The site on this target, a DUF3194 domain-containing protein from a Candidatus Bathyarchaeota archaeon, poses a problem of mixed chemistry. Its helices set glutamates beside leucines and a tyrosine, so a binder must cover greasy surface without stranding charged groups. The binder here is a nanobody, numbered sequentially along its chain. All structures and outcomes are predictions, with no measurements behind them.

Target sequence: MEKSLPELTPERLEEICLLAEEAARNYVLSRFPAKRVENLNVIVETSVEEQLNITVEVELTLSPLMREADAKKVADEAVKHAFAEVEKYLRELK

Starting nanobody: QVQLVESGGGLVQPGRSLRLSCAASGYGGSIPIMAWYRQAPGKQRELVASILYTGSPNYADSVKGRFTISRDNGKNTVYLQMNSLKPEDTAVYYCNVRFRDYWGQGTQVTVSS

The predicted pose of the binder on its target:
Amino acid sequence: MEKSLPELTPERLEEICLLAEEAARNYVLSRFPAKRVENLNVIVETSVEEQLNITVEVELTLSPLMREADAKKVADEAVKHAFAEVEKYLRELK
Amino acid sequence: QVQLVESGGGLVQPGRSLRLSCAASGYGGSIPIMAWYRQAPGKQRELVASILYTGSPNYADSVKGRFTISRDNGKNTVYLQMNSLKPEDTAVYYCNVRFRDYWGQGTQVTVSS
Repeated sequence: MEKSLPELTPERLEEICLLAEEAARNYVLSRFPAKRVENLNVIVETSVEEQLNITVEVELTLSPLMREADAKKVADEAVKHAFAEVEKYLRELK
Repeated sequence: QVQLVESGGGLVQPGRSLRLSCAASGYGGSIPIMAWYRQAPGKQRELVASILYTGSPNYADSVKGRFTISRDNGKNTVYLQMNSLKPEDTAVYYCNVRFRDYWGQGTQVTVSS
């Protein structure tokens, strides 16, 4: 994340949320075919105080024959991936 | 106003390639996610590929391995390289700012003997 607050309009914050959600969703679907995914919910929240704060939460339910530990592992990875993509996005803006 | 202009469609034989382009103008700032959709006659419009501003792509299963999405952020342009085209790829291809109601006019791709 950037150390200082860039100019964060409401439109820019929405763009960050959309990008984070898409990154997390794309990551999950890169690990499992859609048919194996029974539920995928990505919740992204932003707040701006002294700096931009972003939370990403991924709820992932796979088909019953899959281990629950695999779903949690991939959900955690998707969150990390979403943060990495947001950070890259912010650094590449001019 | 936001404008999206697709180009590069045409009639080609199976197994051939086409490259689609979509130039975006009038969007205030950087476009976070750009996408290609397609719609075949009698079918619903479907996502073909999307690409994040960072260059990270995603593909529909039906085109994975054959199509490549890319973008040039300096030109606000997204591309779709379509290799090994099949008759089932026949459709109007639309460029879109993902999750926004900004669409191009579409470009026809017809794959036929």

## Design 1: F99H

The binder's F99, in CDR3, rests against the target's L18 and E22. Does F99H strengthen, weaken or preserve binding?

It strengthens binding, by this estimate, and is carried forward. H99 touches only L18. A more polar ring may suit the acidic surroundings, though no new contact explains the gain.

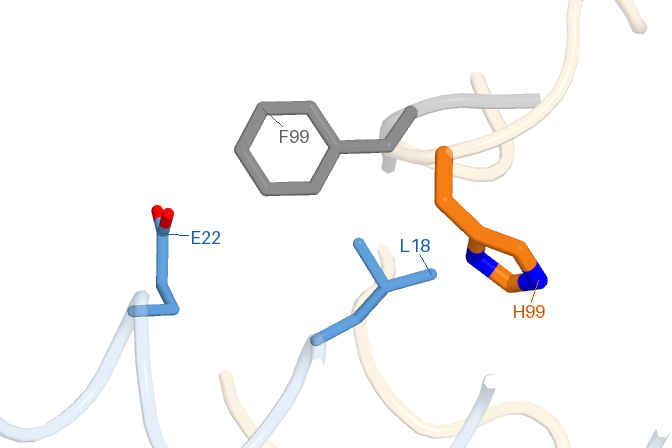
F99H beside the target's L18 and E22, with the old side chain gray, the new one orange and target residues blue. Only one of the repeated predictions is pictured each time, with dashes for its possible hydrogen bonds; only those that persist from model to model count as bonds in the text.

## Design 2: Y53W

In CDR2, the binder's Y53 lies against the target's Y89, E92 and L93. Does Y53W outperform the best design so far?

No, it is predicted to underperform. W53 keeps only Y89, suggesting that the larger ring fits this patch less well.

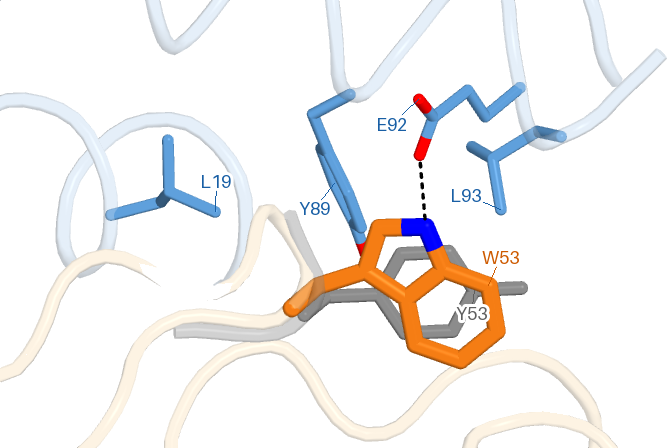
Y53W with the target's L19, Y89, E92 and L93.

## Design 3: I33Y and L52F

The binder's I33 (CDR1) touches the target's E22, while L52 (CDR2) nestles among the target's L19, E22, A23 and E85. What is expected of I33Y with L52F?

Probably much diminished binding. No reliable pose emerges. Either aromatic ring, or both, may crowd the helix.

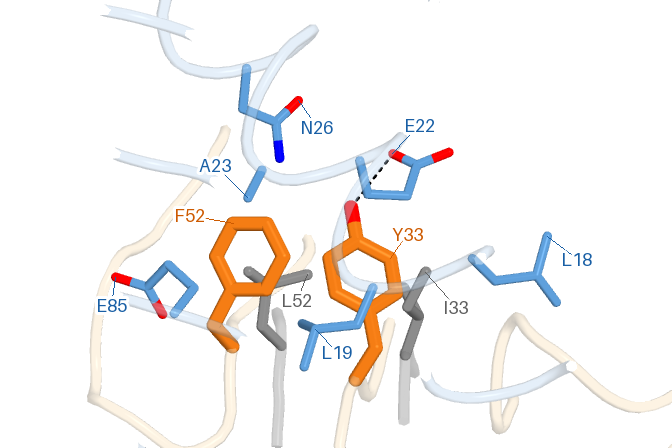
I33Y and L52F near the target's L19, E22, A23 and E85.

## Design 4: I33G and Y53R

The binder's I33 meets the target's E22, and Y53 covers the target's Y89, E92 and L93. Do I33G and Y53R strengthen, weaken or preserve binding?

They weaken it greatly, by this estimate, leaving the placement uncertain. Glycine removes a packing side chain and arginine replaces a broad ring, and either loss could matter.

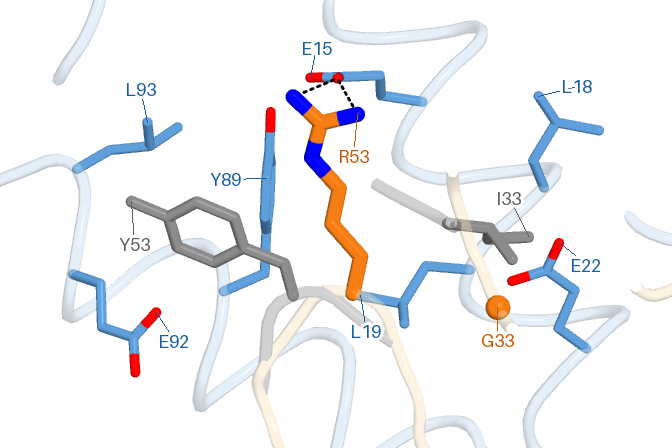
I33G and Y53R near the target's E22, Y89, E92 and L93.

## Design 5: Y27T and S56R

The binder's Y27 (CDR1) and S56 (CDR2) hydrogen-bond to the target's E15 and E85, respectively. Does Y27T with S56R beat the best design so far?

No, it is predicted to fall far short, with no dependable pose. Threonine may be too short to reach the glutamate, and arginine too long for the serine's place.

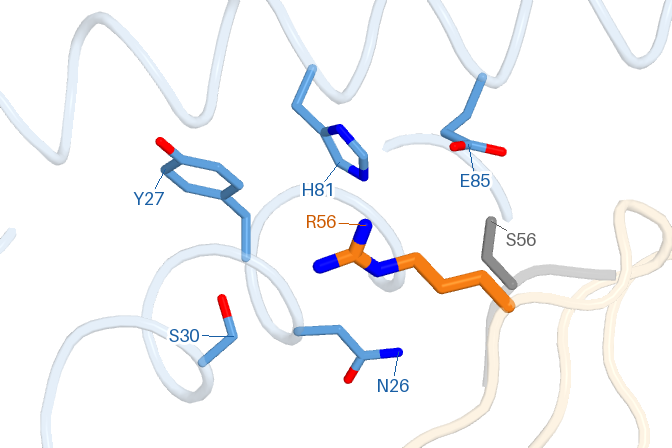
S56R with the target's N26, H81 and E85.

## Design 6: S30G and R100K

The binder's S30 (CDR1) grazes the target's E15, Y89 and L93, while R100 (CDR3) forms a salt bridge with the target's E14. What should follow from S30G with R100K?

Probably improved binding, and both swaps are kept. The G30 backbone hydrogen-bonds to the target's Y89, K100 retains the salt bridge, and the binder's Y27 now also packs against E15. Glycine may let the loop settle closer, but neither swap is tested alone.

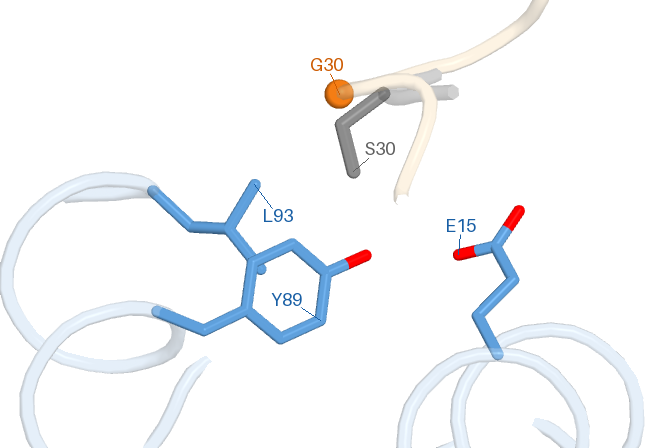
S30G with the target's E15, Y89 and L93.

## Design 7: P32N and T54W

The binder's P32 (CDR1) sits on the target's E15 and L19. Its T54 (CDR2) hydrogen-bonds to the target's E85, makes a backbone hydrogen bond with K88, and packs against K88 and Y89. Is binding stronger, weaker or unchanged with P32N and T54W?

Far weaker, by this estimate, and the pose is unresolved. Losing proline may loosen CDR1, while tryptophan lacks threonine's compact shape and hydroxyl.

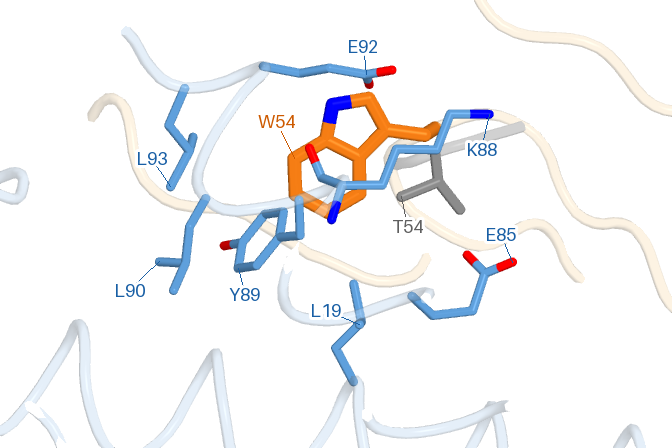
T54W laid onto the earlier design's pose, near the target's E85, K88 and Y89.

## Design 8: P32H and L52R

The binder's P32 contacts the target's E15 and L19, and L52 contacts the target's E22, A23 and E85. Does P32H with L52R outperform the best design so far?

No, predicted binding is far poorer. The nanobody adopts a different pose, where H32 packs against the target's I54, F83 and E87, hydrogen-bonding to E87 and, backbone to backbone, to I54. R52 only brushes E87. The original site may not accommodate these larger polar residues.

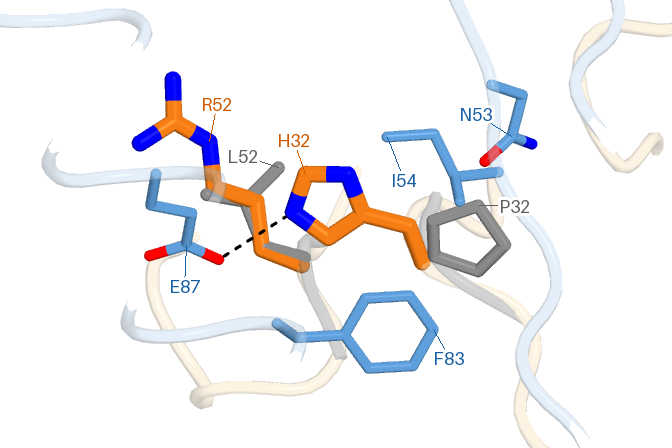
P32H and L52R, with the old binder laid onto the new pose, near the target's I54, F83 and E87.

## Design 9: L52G and Y53R

Together, the binder's L52 and Y53 span the target's E22, A23, E85, Y89, E92 and L93. What is the expected outcome of L52G with Y53R?

Probably a large loss of binding. No convincing pose is found, plausibly because CDR2 gives up much of its packing surface.

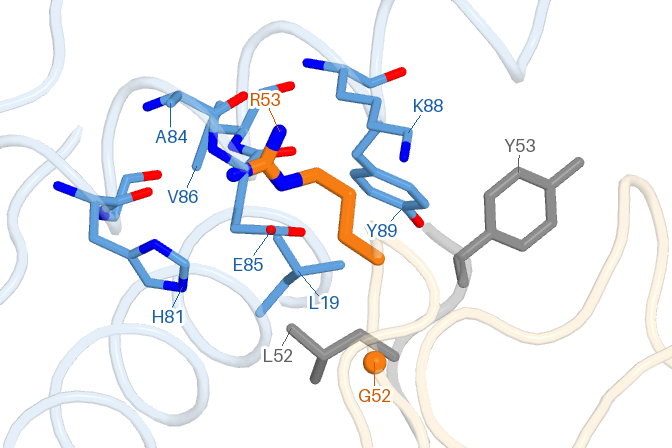
L52G and Y53R laid onto the earlier design's pose, near the target's L19, E85, K88 and Y89.

## Design 10: L52H and T54W

The binder's L52 and T54 both meet the target's E85, through packing and a hydrogen bond respectively. Do L52H and T54W strengthen, weaken or preserve binding?

They weaken it sharply, by this estimate, and no pose can be trusted. Rings may fit poorly where branched side chains sat, though the blame cannot be divided.

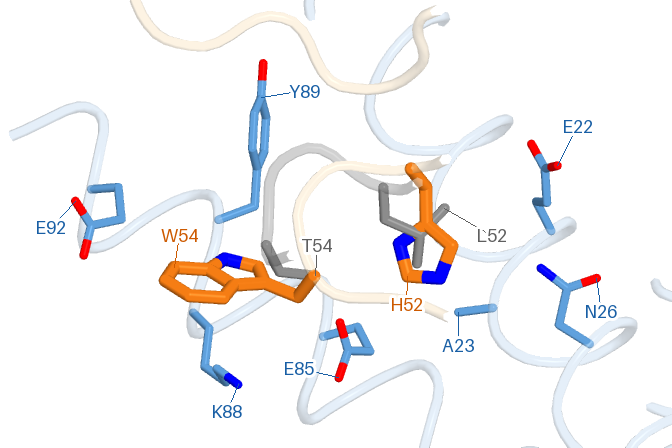
L52H and T54W near the target's E22, A23, E85, K88 and Y89.

## Design 11: G29D and T54Y

The binder's G29 (CDR1) skims the target's R12, while T54 engages the target's E85, K88 and Y89. Does G29D with T54Y improve on the best design so far?

No, it is predicted to do far worse. D29 only grazes the target's R12 and L93. Y54 packs against K88 and E92 and hydrogen-bonds to E92. The binder's P32 and I33 gain contacts with Y89 and L18, respectively, but Y53 leaves L93, and positions 54 and 56 both lose their hydrogen bonds to E85. Those bonds may be worth more than the replacements.

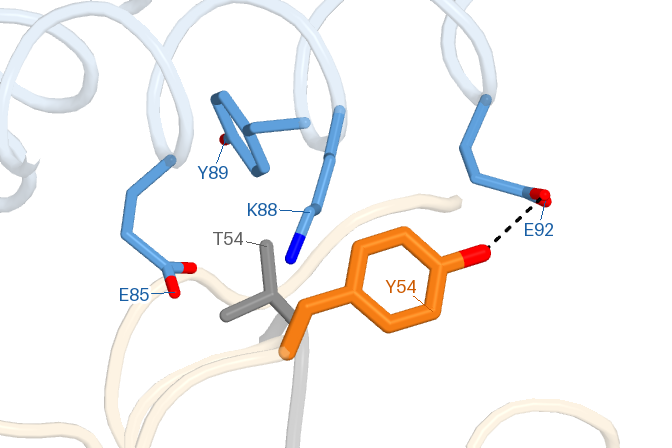
T54Y with the target's E85, K88, Y89 and E92.

## Design 12: T54W and S56N

The binder's T54 and S56 each hydrogen-bond to the target's E85. What is expected of T54W with S56N?

Probably far weaker binding, with no settled pose. Both hydroxyls are gone, and the bulkier replacements may be unable to hold the carboxylate in the same way.

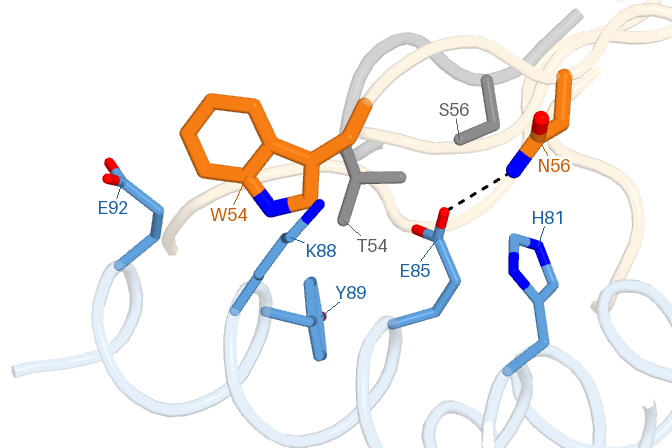
T54W and S56N near the target's E85, K88 and Y89.

## Design 13: R98N and K100N

In CDR3, the binder's R98 and K100 form salt bridges with the target's E22 and E14, respectively. Do R98N and K100N strengthen, weaken or preserve binding?

They strengthen it, by this estimate, and both are carried forward. N98 packs against the target's L18, while N100 has no lasting contact. The binder's I33 gains L18, S50 hydrogen-bonds to E22, and H99 shifts from L18 to E22. Exposed salt bridges often contribute little, and removing the arginine may give other residues access to E22, although the swaps are not separated.

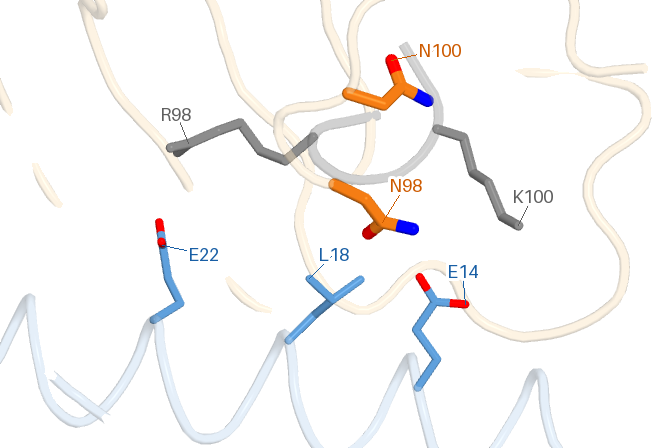
R98N and K100N with the target's E14, L18 and E22.

## Design 14: N98M and H99F

The binder's N98 touches the target's L18, while H99 packs against and hydrogen-bonds to the target's E22. Does N98M with H99F outperform the best design so far?

No, it is predicted to underperform badly, without a credible pose. Phenylalanine cannot supply histidine's hydrogen bond, which fits the preference in design 1, but methionine may contribute too.

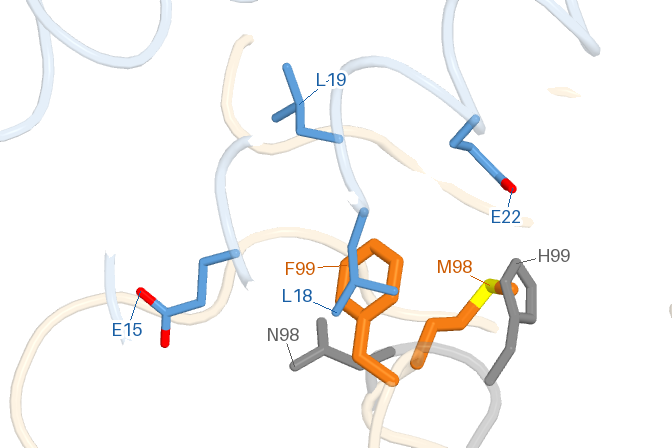
N98M and H99F laid onto the earlier design's pose, near the target's L18 and E22.

## Design 15: I33R and T54L

The binder's I33 lies on the target's L18 and E22, and T54 meets the target's E85, K88 and Y89. What is the likely outcome of I33R with T54L?

Probably greatly diminished binding, and the placement is again uncertain. Arginine may pack poorly against L18, and leucine has no hydroxyl to offer E85.

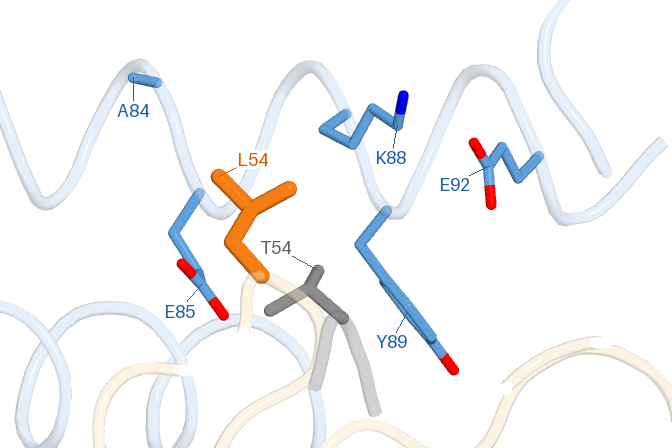
T54L near the target's E85, K88 and Y89.

## Design 16: Y27N and G30K

The binder's Y27 packs against and hydrogen-bonds to the target's E15, while the G30 backbone bonds to the target's Y89. Do Y27N and G30K strengthen, weaken or preserve binding?

They weaken it, by this estimate. N27 makes no persistent contact, and K30 rests on the target's L93, while the binder's Y53 loses E92 and L93. Asparagine is probably too short, and lysine may displace the tyrosine.

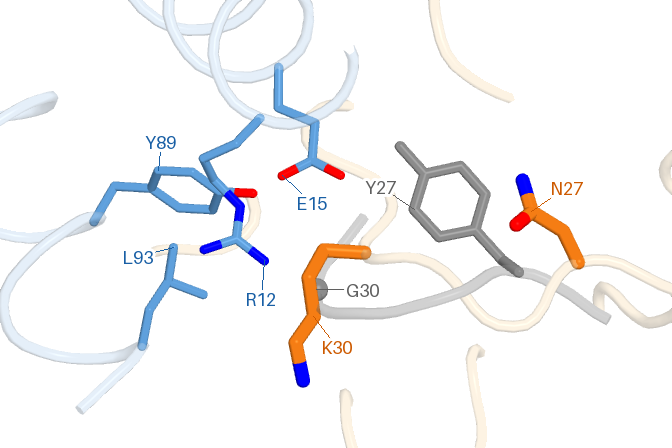
Y27N and G30K with the target's R12, E15, Y89 and L93.

## What this target wants

The best overall is design 13, which carries F99H, S30G, R98N and R100N. It is predicted to bind far better than the starting nanobody, with a confidently modelled interface.

Final nanobody: QVQLVESGGGLVQPGRSLRLSCAASGYGGGIPIMAWYRQAPGKQRELVASILYTGSPNYADSVKGRFTISRDNGKNTVYLQMNSLKPEDTAVYYCNVNHNDYWGQGTQVTVSS

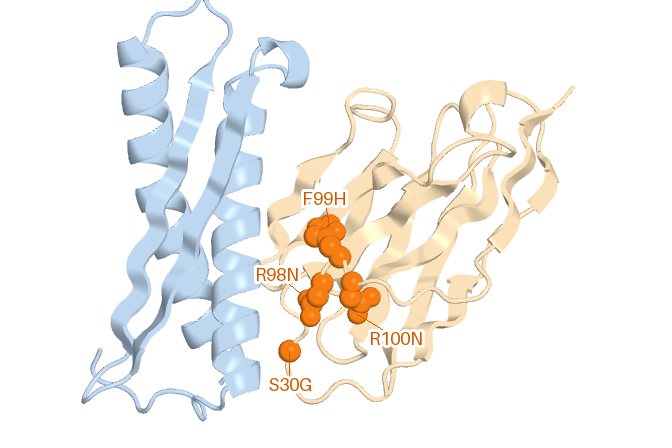
The final complex, with the target pale blue, the binder pale orange and side chains that differ from the start shown as orange spheres.

The predictions favor keeping the binder's CDR2 intact: an aliphatic L52 against the target's L19, E22 and A23, the Y53 ring across Y89, E92 and L93, and small hydroxyl residues at 54 and 56 for E85. The binder's S50 and N58, never varied, hydrogen-bond to the target's E22 and N26.

In CDR1, they favor a tyrosine at 27 that reaches the target's E15, glycine at 30 beside Y89, and compact, nonpolar P32 and I33 over L19 and L18. In CDR3, they favor histidine at 99 for the target's E22, flanked by asparagines.

The changes to avoid are added bulk at binder positions 52 to 54, loss of the hydroxyls that hold the target's E85, and arginines placed at packing positions because glutamates lie nearby. Most swaps come in pairs, so these individual preferences remain inferences. Overall, the predictions favor close packing and neutral hydrogen-bond donors over added positive charge.